# Changing a minibinder against a DUF4258 protein

The target is the DUF4258 domain-containing protein from Armatimonas.

Target sequence: MVLQQCDVFSEMGFQKTVHFERRQVQRGIRDQVVILALKFGRRFYEKGGDRVFFLGRRQLPQGIAPQLADRAQGTAVVVSADGSLITTFRNPDFSKTLRHRQ

Starting binder sequence: SDQKIYRLLRKKLKKAAKKAAKQGPKAKEKTAKELERKAEKTIRKEAKSEAESNFGLQLADDFVDLLRDGTADPLVRQ

The two are predicted to dock like this:
Amino acid sequence: MVLQQCDVFSEMGFQKTVHFERRQVQRGIRDQVVILALKFGRRFYEKGGDRVFFLGRRQLPQGIAPQLADRAQGTAVVVSADGSLITTFRNPDFSKTLRHRQ
Amino acid sequence: SDQKIYRLLRKKLKKAAKKAAKQGPKAKEKTAKELERKAEKTIRKEAKSEAESNFGLQLADDFVDLLRDGTADPLVRQ
Repeated sequence: MVLQQCDVFSEMGFQKTVHFERRQVQRGIRDQVVILALKFGRRFYEKGGDRVFFLGRRQLPQGIAPQLADRAQGTAVVVSADGSLITTFRNPDFSKTLRHRQ
Repeated sequence: SDQKIYRLLRKKLKKAAKKAAKQGPKAKEKTAKELERKAEKTIRKEAKSEAESNFGLQLADDFVDLLRDGTADPLVRQ
């Protein structure tokens, strides 16, 4: 059982910004999902040191509850060079329906 | 790709932030609207899928807010 999570981001070398927290609330992206993206997400690096983490379903550990995996898949997190969590959003790419074949 | 879209929008944010740094509120809001318009044009031209378009549109909205709030510096100073 985890009893503390207020320092999880600082232990990982990150700190939240006000904008990041606002977007989390606005978009329904919980800390658990952000942590998954930072731990397991694919990342690309930009000149200047910023990083963008993108959590695809293939990056999720086995045993994750399917509902959590669905909510976590497609989450992006933008991090500045100094470790500031700048923004987060979901980019779901399942808009193509499986019933498209007619 | 998402990386190319991020790179292009980040460049636009950097230019807009430099311009906005010395502006009063009305001129800063005009610069923010220009960034939004330019970002949307870039996304329309560069996105190759709805997923890429959605990535770009959400990123652009966030960048415009960063500009309005004056909190873009962590991304663009370097």

Every structure and binding change here comes from a model's prediction of how well each variant fits the target, and none is measured.

## Helices 1 and 3 and the binder's tail

Problem: The starting binder is our template. Its Y6 lies against target F44, E46, D50, V52 and V78, hydrogen bonding to D50. On helix 3, Q58 touches target F89 and R90, D61 pairs with target R23 and R27, and L66 rests on target H19 and I86. What happens with Y6D, Q58M, D61S and L66N together?

Solution: The mutant is computed to be strongly unfavorable, and the model cannot place it reliably. Losing a ring, a charge and a nonpolar contact at once may be too much, though no single change can be blamed.

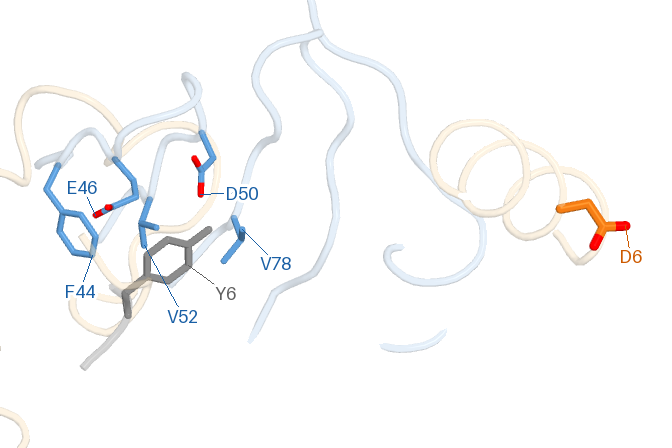
Y6D, laid onto the template's pose, with the old side chain gray, the new one orange, and target F44, E46, D50, V52 and V78 blue. Each close-up shows one of several predicted models, with close polar atoms joined by dashes; some don't hold up in repeat predictions, and the text doesn't count them.

Problem: Binder Q3 meets target F44 and Y45, while D62 touches target H19 and T87 and forms salt bridges with R23 and R27. Binder L75 sits on target D50, V78, S80 and I86, and binder Q78 grazes target G48. How do Q3E, D62S, L75F and Q78M fare?

Solution: They are computed to be highly unfavorable, leaving the binder's position uncertain. Serine cannot form aspartate's salt bridges, which is one possible cause among several.

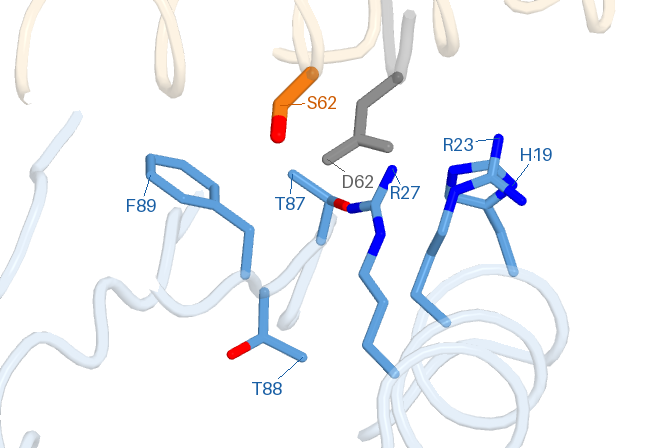
D62S with target H19, R23, R27, T87 and F89.

Problem: What if Q78S alone shortens the binder residue that grazes target G48?

Solution: This is computed to be unfavorable. Serine still brushes G48, while binder D61 loses a backbone hydrogen bond to target R23. The local contacts offer no explanation.

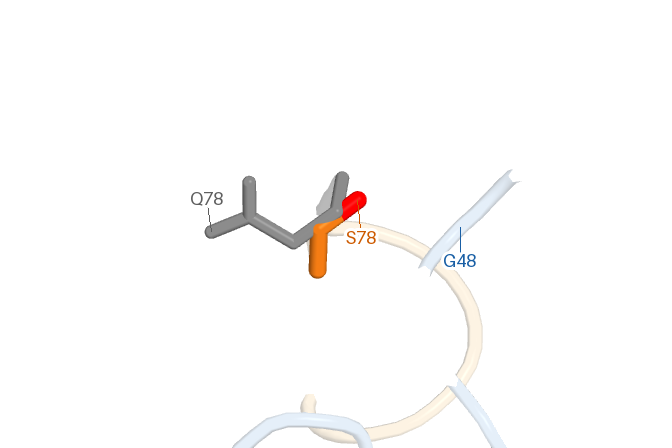
Q78S beside target G48.

Problem: Binder A51 has a backbone hydrogen bond with target N91. What does the larger side chain of A51L do?

Solution: The change is computed to be very unfavorable. No dependable arrangement of the complex emerges to show why.

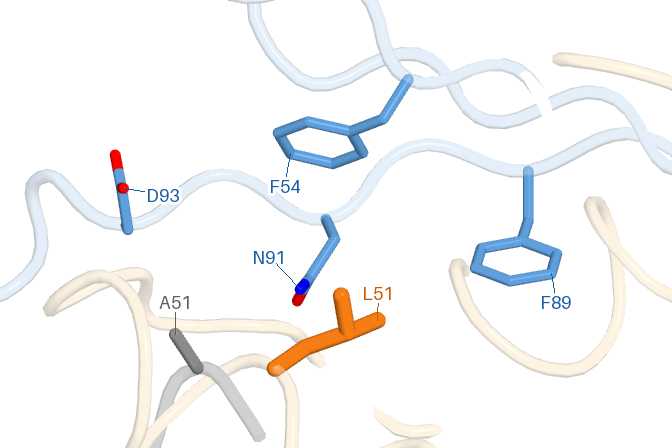
A51L, laid onto the template's pose, near target F54, F89, N91 and D93.

Problem: Take Y6H, R7N, F55R and Q78E. Binder Y6 covers the patch around target V52, R7 leans on target E46, F55 lies on target F89, and Q78 skims target G48. What follows?

Solution: Computed as strongly unfavorable, this mutant also lacks a trustworthy pose. Making two aromatic contacts more polar may weaken the packing, but the four effects cannot be separated.

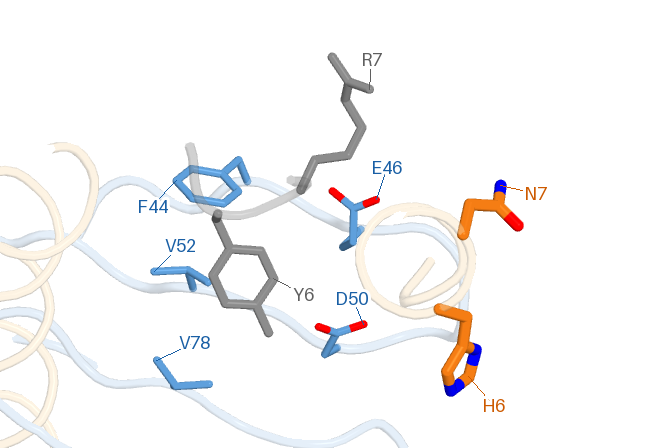
Y6H and R7N, laid onto the template's pose, with target F44, E46, D50, V52 and V78.

## The rim and the strand surface

Problem: Binder E50, on helix 3, only just reaches target S95. What is the effect of E50P?

Solution: It is computed to be favorable, and this mutant becomes the template. Proline makes no lasting target contact, and binder D61 loses its backbone bond to target R23, so the contacts do not account for the gain. Proline restricts the backbone and might help set the start of the helix.

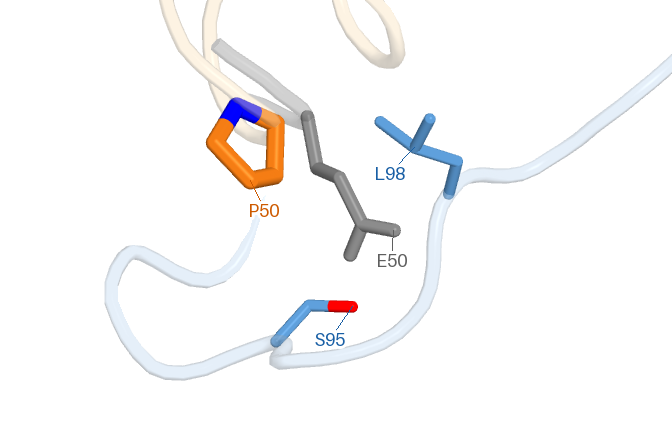
E50P near target S95 and L98.

Problem: Y6F removes the binder hydroxyl that bonds to target D50. It comes with D2M, where the binder brushes target F44, and with A27E and L57E, at positions without steady target contact. How does the set compare?

Solution: The set is computed to be unfavorable. M2 now rests on F44, and the glutamates stay clear of the target. F6 keeps most of tyrosine's contacts but loses F44 and the D50 bond, and binder N54 loses a hydrogen bond to target N91. The hydroxyl may matter, though it is not tested alone.

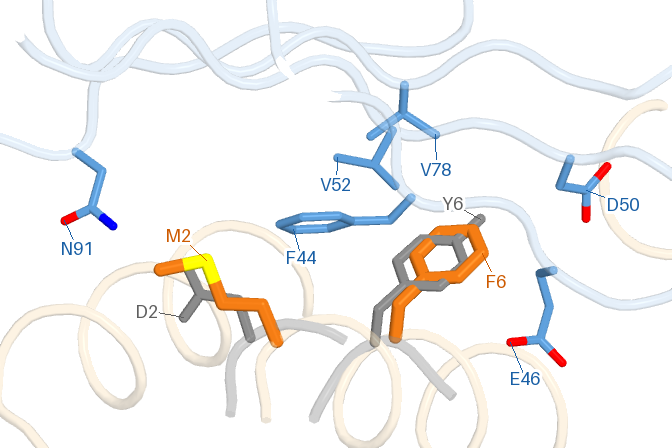
Y6F and D2M with target F44, E46, D50, V52, V78 and N91.

Problem: In this template, binder L75 touches target D50 and I86. What does L75R bring?

Solution: The result is computed to be strongly unfavorable. Arginine forms a salt bridge with target D82 but leaves both old partners. Binder R10 also stops packing against target D50, and binder D62 against target H19. The long, charged side chain probably suits the spot by I86 poorly and shifts the binder.

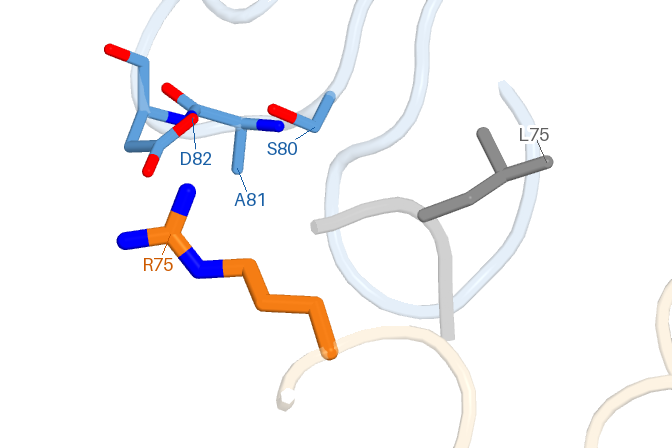
L75R, with the template laid onto the new pose, beside target S80, A81 and D82.

Problem: Return to binder A51 and its backbone bond to target N91. How does A51Q do?

Solution: It is computed to be neutral, so the template stays. Glutamine keeps the bond, which needs no particular side chain, and adds a contact with target D93 that apparently contributes little.

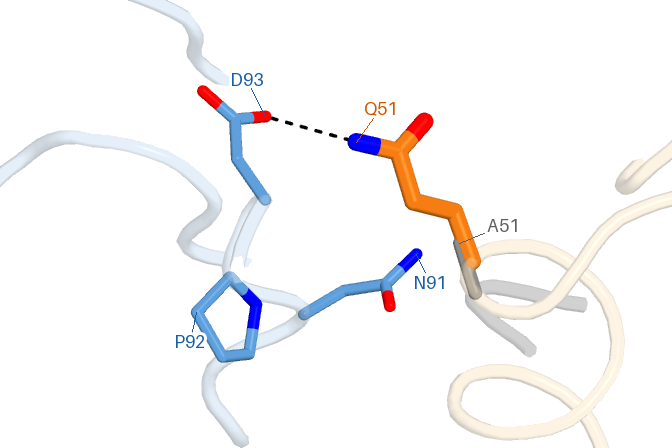
A51Q with target N91, P92 and D93.

Problem: Binder E40, on helix 2, has no consistent partner on the target. Does E40M matter?

Solution: The computed effect is negligible. Methionine finds no partner either, which likely explains it.

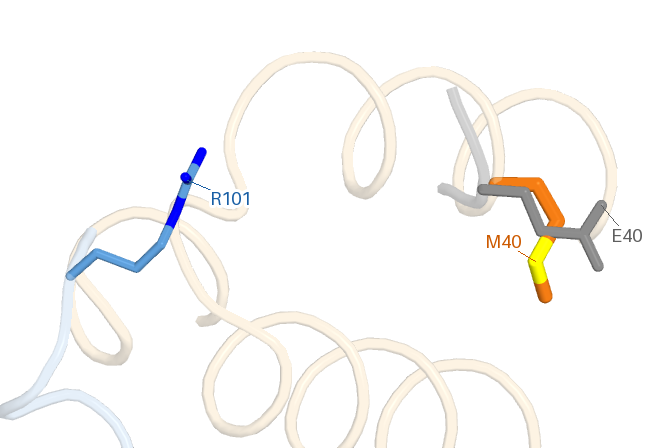
E40M and target R101.

## Around target D50, R22 and I86

Problem: Binder Q3 touches target F44 and bonds to the Y45 backbone. Binder R10 forms a salt bridge with target D50, D69 forms one with target R22, and T71 has no steady contact. What do Q3R, R10K, D69N and T71E do together?

Solution: The combination is computed to be favorable, and all four changes enter the template. R3 keeps F44 but drops the Y45 bond, and K10 preserves the D50 bridge. N69 hardly reaches R22, whose bridge passes to E71. Binder D61 regains its backbone bond to target R23, and binder D65 now touches and hydrogen bonds to target H19. Moving the negative charge may seat helix 3 better, but the credit belongs to the group.

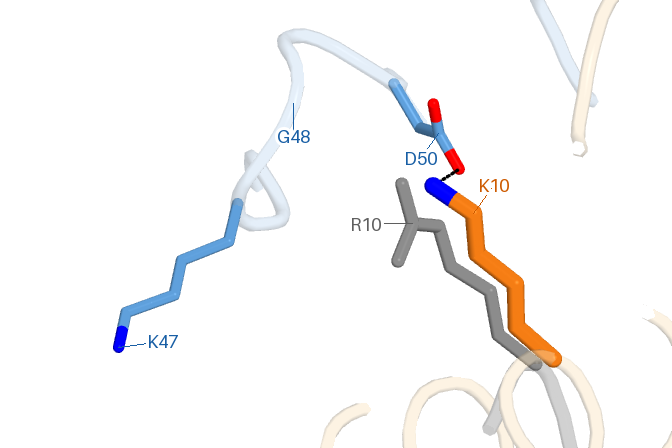
R10K with target K47, G48 and D50.

Problem: Binder L75 now rests on target S80 and I86. What if L75A trims it?

Solution: This is computed to be about neutral and is not kept. Alanine still touches I86. Binder L66 and P74 lose that partner, P74 finds target T17, and D61 loses its backbone bond to R23. Beside the arginine result, this suggests that the position copes better with lost bulk than with a long, charged side chain.

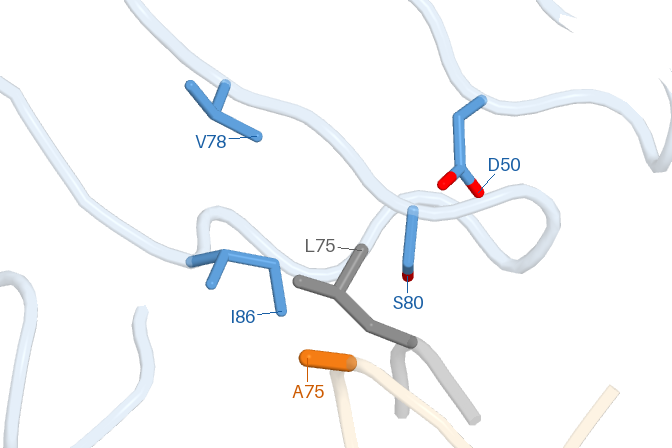
L75A with target D50, V78, S80 and I86.

## Helix 3, from target R23 to N91

Problem: Binder F55 lies on target V52 and F89, and P74 on target I86. Binder D62 bridges target R23 and R27, D65 bridges R22 and R23, and both touch target H19. What comes of F55Y, D62E, D65A and P74H?

Solution: Little changes in the computed outcome, and the template stands. Y55 keeps F89 but not V52. E62 holds both salt bridges and hydrogen bonds to target H19 and T87, while H74 bonds to target D82 and S84. A65 cannot form salt bridges, and binder D61 loses both of its own. Gains and losses may cancel.

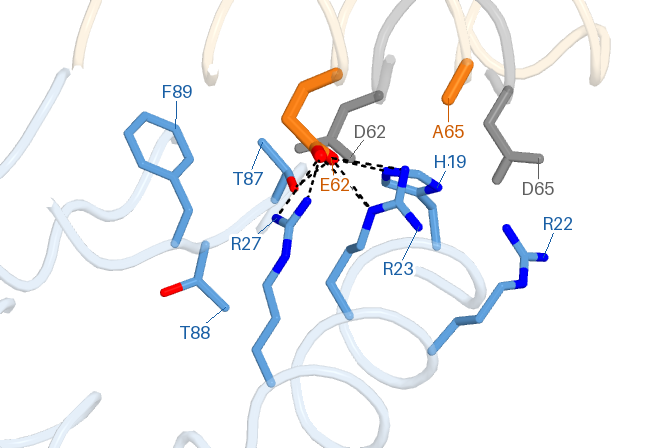
D62E and D65A with target H19, R22, R23, R27, T87 and F89.

Problem: Now combine D62E and D65W, at those same arginine-facing positions, with R3L and N54E. Binder R3 touches target F44, and binder N54 hydrogen bonds to target N91. What is the outcome?

Solution: This mutant is computed to be highly unfavorable, with no reliable placement. The previous mutant tolerated E62 and an uncharged residue at 65, so suspicion falls on tryptophan's bulk, the other two changes, or their combination.

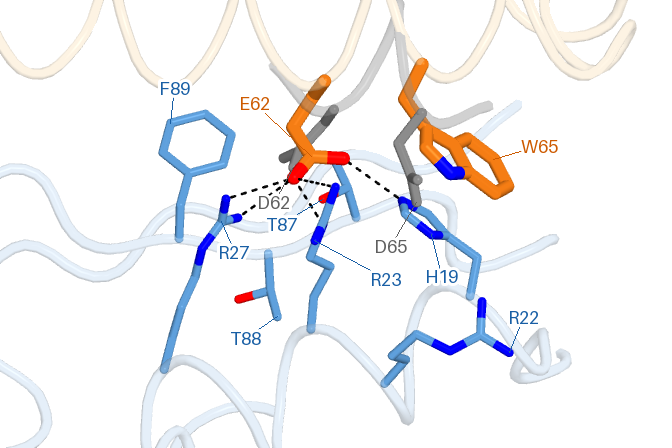
D62E and D65W with target H19, R22, R23, R27, T87 and F89.

Problem: Binder Q58 lies on target F89 and bonds to the R90 backbone. What happens when Q58N shortens it by one carbon?

Solution: The change is computed to be neutral. Asparagine keeps F89 and loses the hydrogen bond, so that bond seems dispensable.

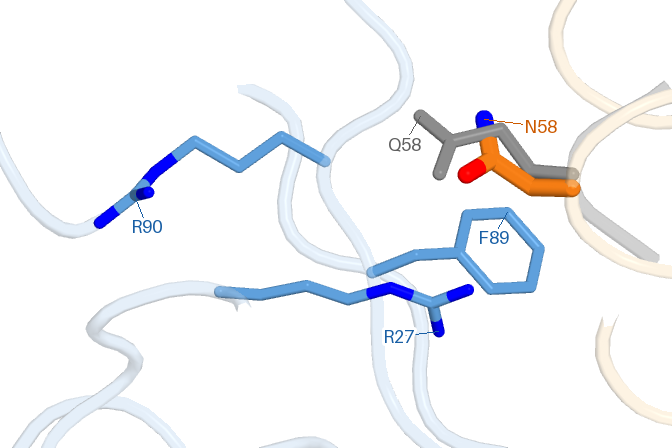
Q58N with target R27, F89 and R90.

Problem: Add D2M, A51Q and N54S to Q58N. Binder D2 skims target F44, A51 and N54 both bond to target N91, and A51 also touches target F94. How do the four compare with the template?

Solution: They too are computed to be neutral. M2 reaches target F54, Q51 loses F94, and N58 again keeps only F89. Both Q51 and S54 hold on to N91, and binder F55 adds a backbone bond to it. That residue appears to accept several arrangements of partners.

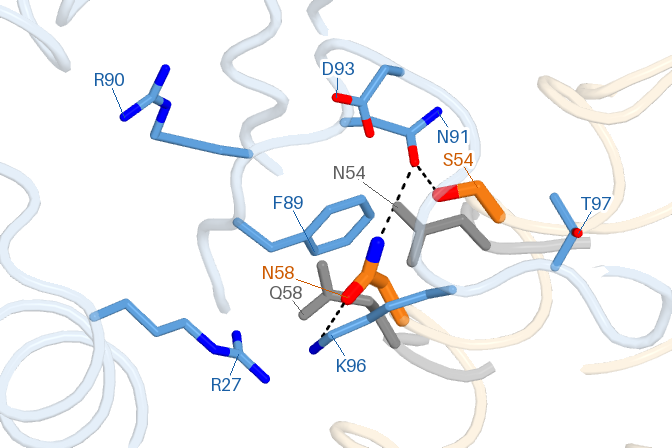
Q58N and N54S with target R27, F89, R90, N91 and D93.

Problem: With binder A51 bonded to target N91 and touching F94, what does A51L do in the present template?

Solution: Here it is computed to be neutral, and it is not adopted. Leucine only grazes target N91 and P92, and binder D61 loses its backbone bond to R23. The same change was very unfavorable in the starting binder, so its effect depends on the surrounding sequence, for reasons the contacts do not reveal.

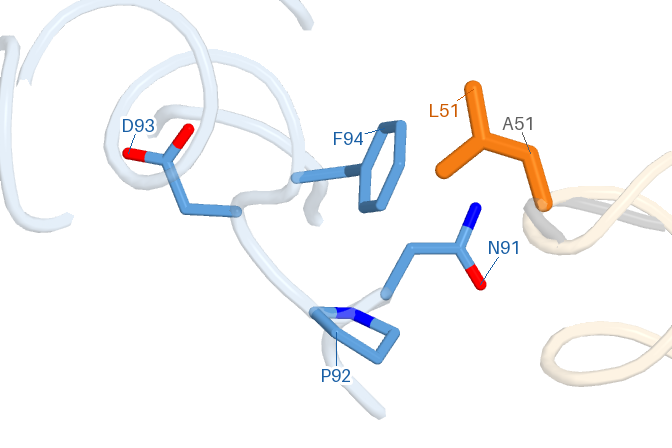
A51L with target N91, P92, D93 and F94.

## What the target wants

The best design carries Q3R, R10K, E50P, D69N and T71E. It is computed to be far more favorable than the start, and its interface is predicted with confidence.

Final binder sequence: SDRKIYRLLKKKLKKAAKKAAKQGPKAKEKTAKELERKAEKTIRKEAKSPAESNFGLQLADDFVDLLRNGEADPLVRQ

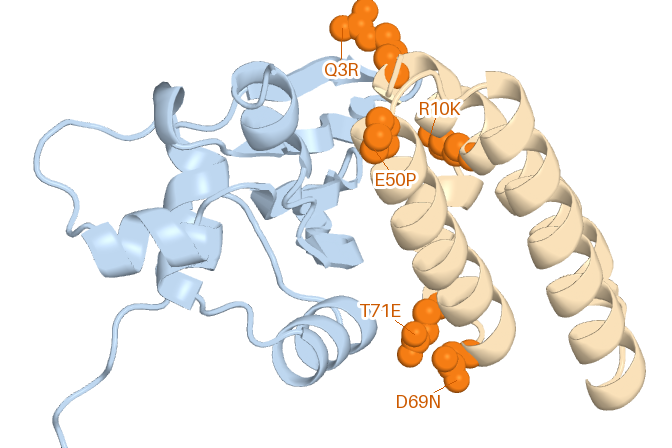
The final complex, with the target pale blue, the binder pale orange, and side chains that differ from the start as orange spheres.

Along the target's strands, the predictions favor tyrosine at binder position 6, covering F44, E46, V52 and V78 and bonding to D50, with a positive side chain at 10 also pairing with D50. They favor an aromatic ring at 55 against target F89, and nonpolar residues at 66, 74 and 75 around target I86.

Facing target R22, R23 and R27, they favor acids at binder positions 61, 62, 65 and 71, though not every salt bridge appears essential. Most of these preferences rest on contacts and grouped changes. Proline at 50 is favorable on its own, while positions 51, 54 and 58 allow some variety in the final design.

The predictions argue against arginine at 75, serine at 78 in the starting binder, and replacing several central contacts at once with unlike chemistry. A new salt bridge, as L75R shows, need not make up for the packing it displaces.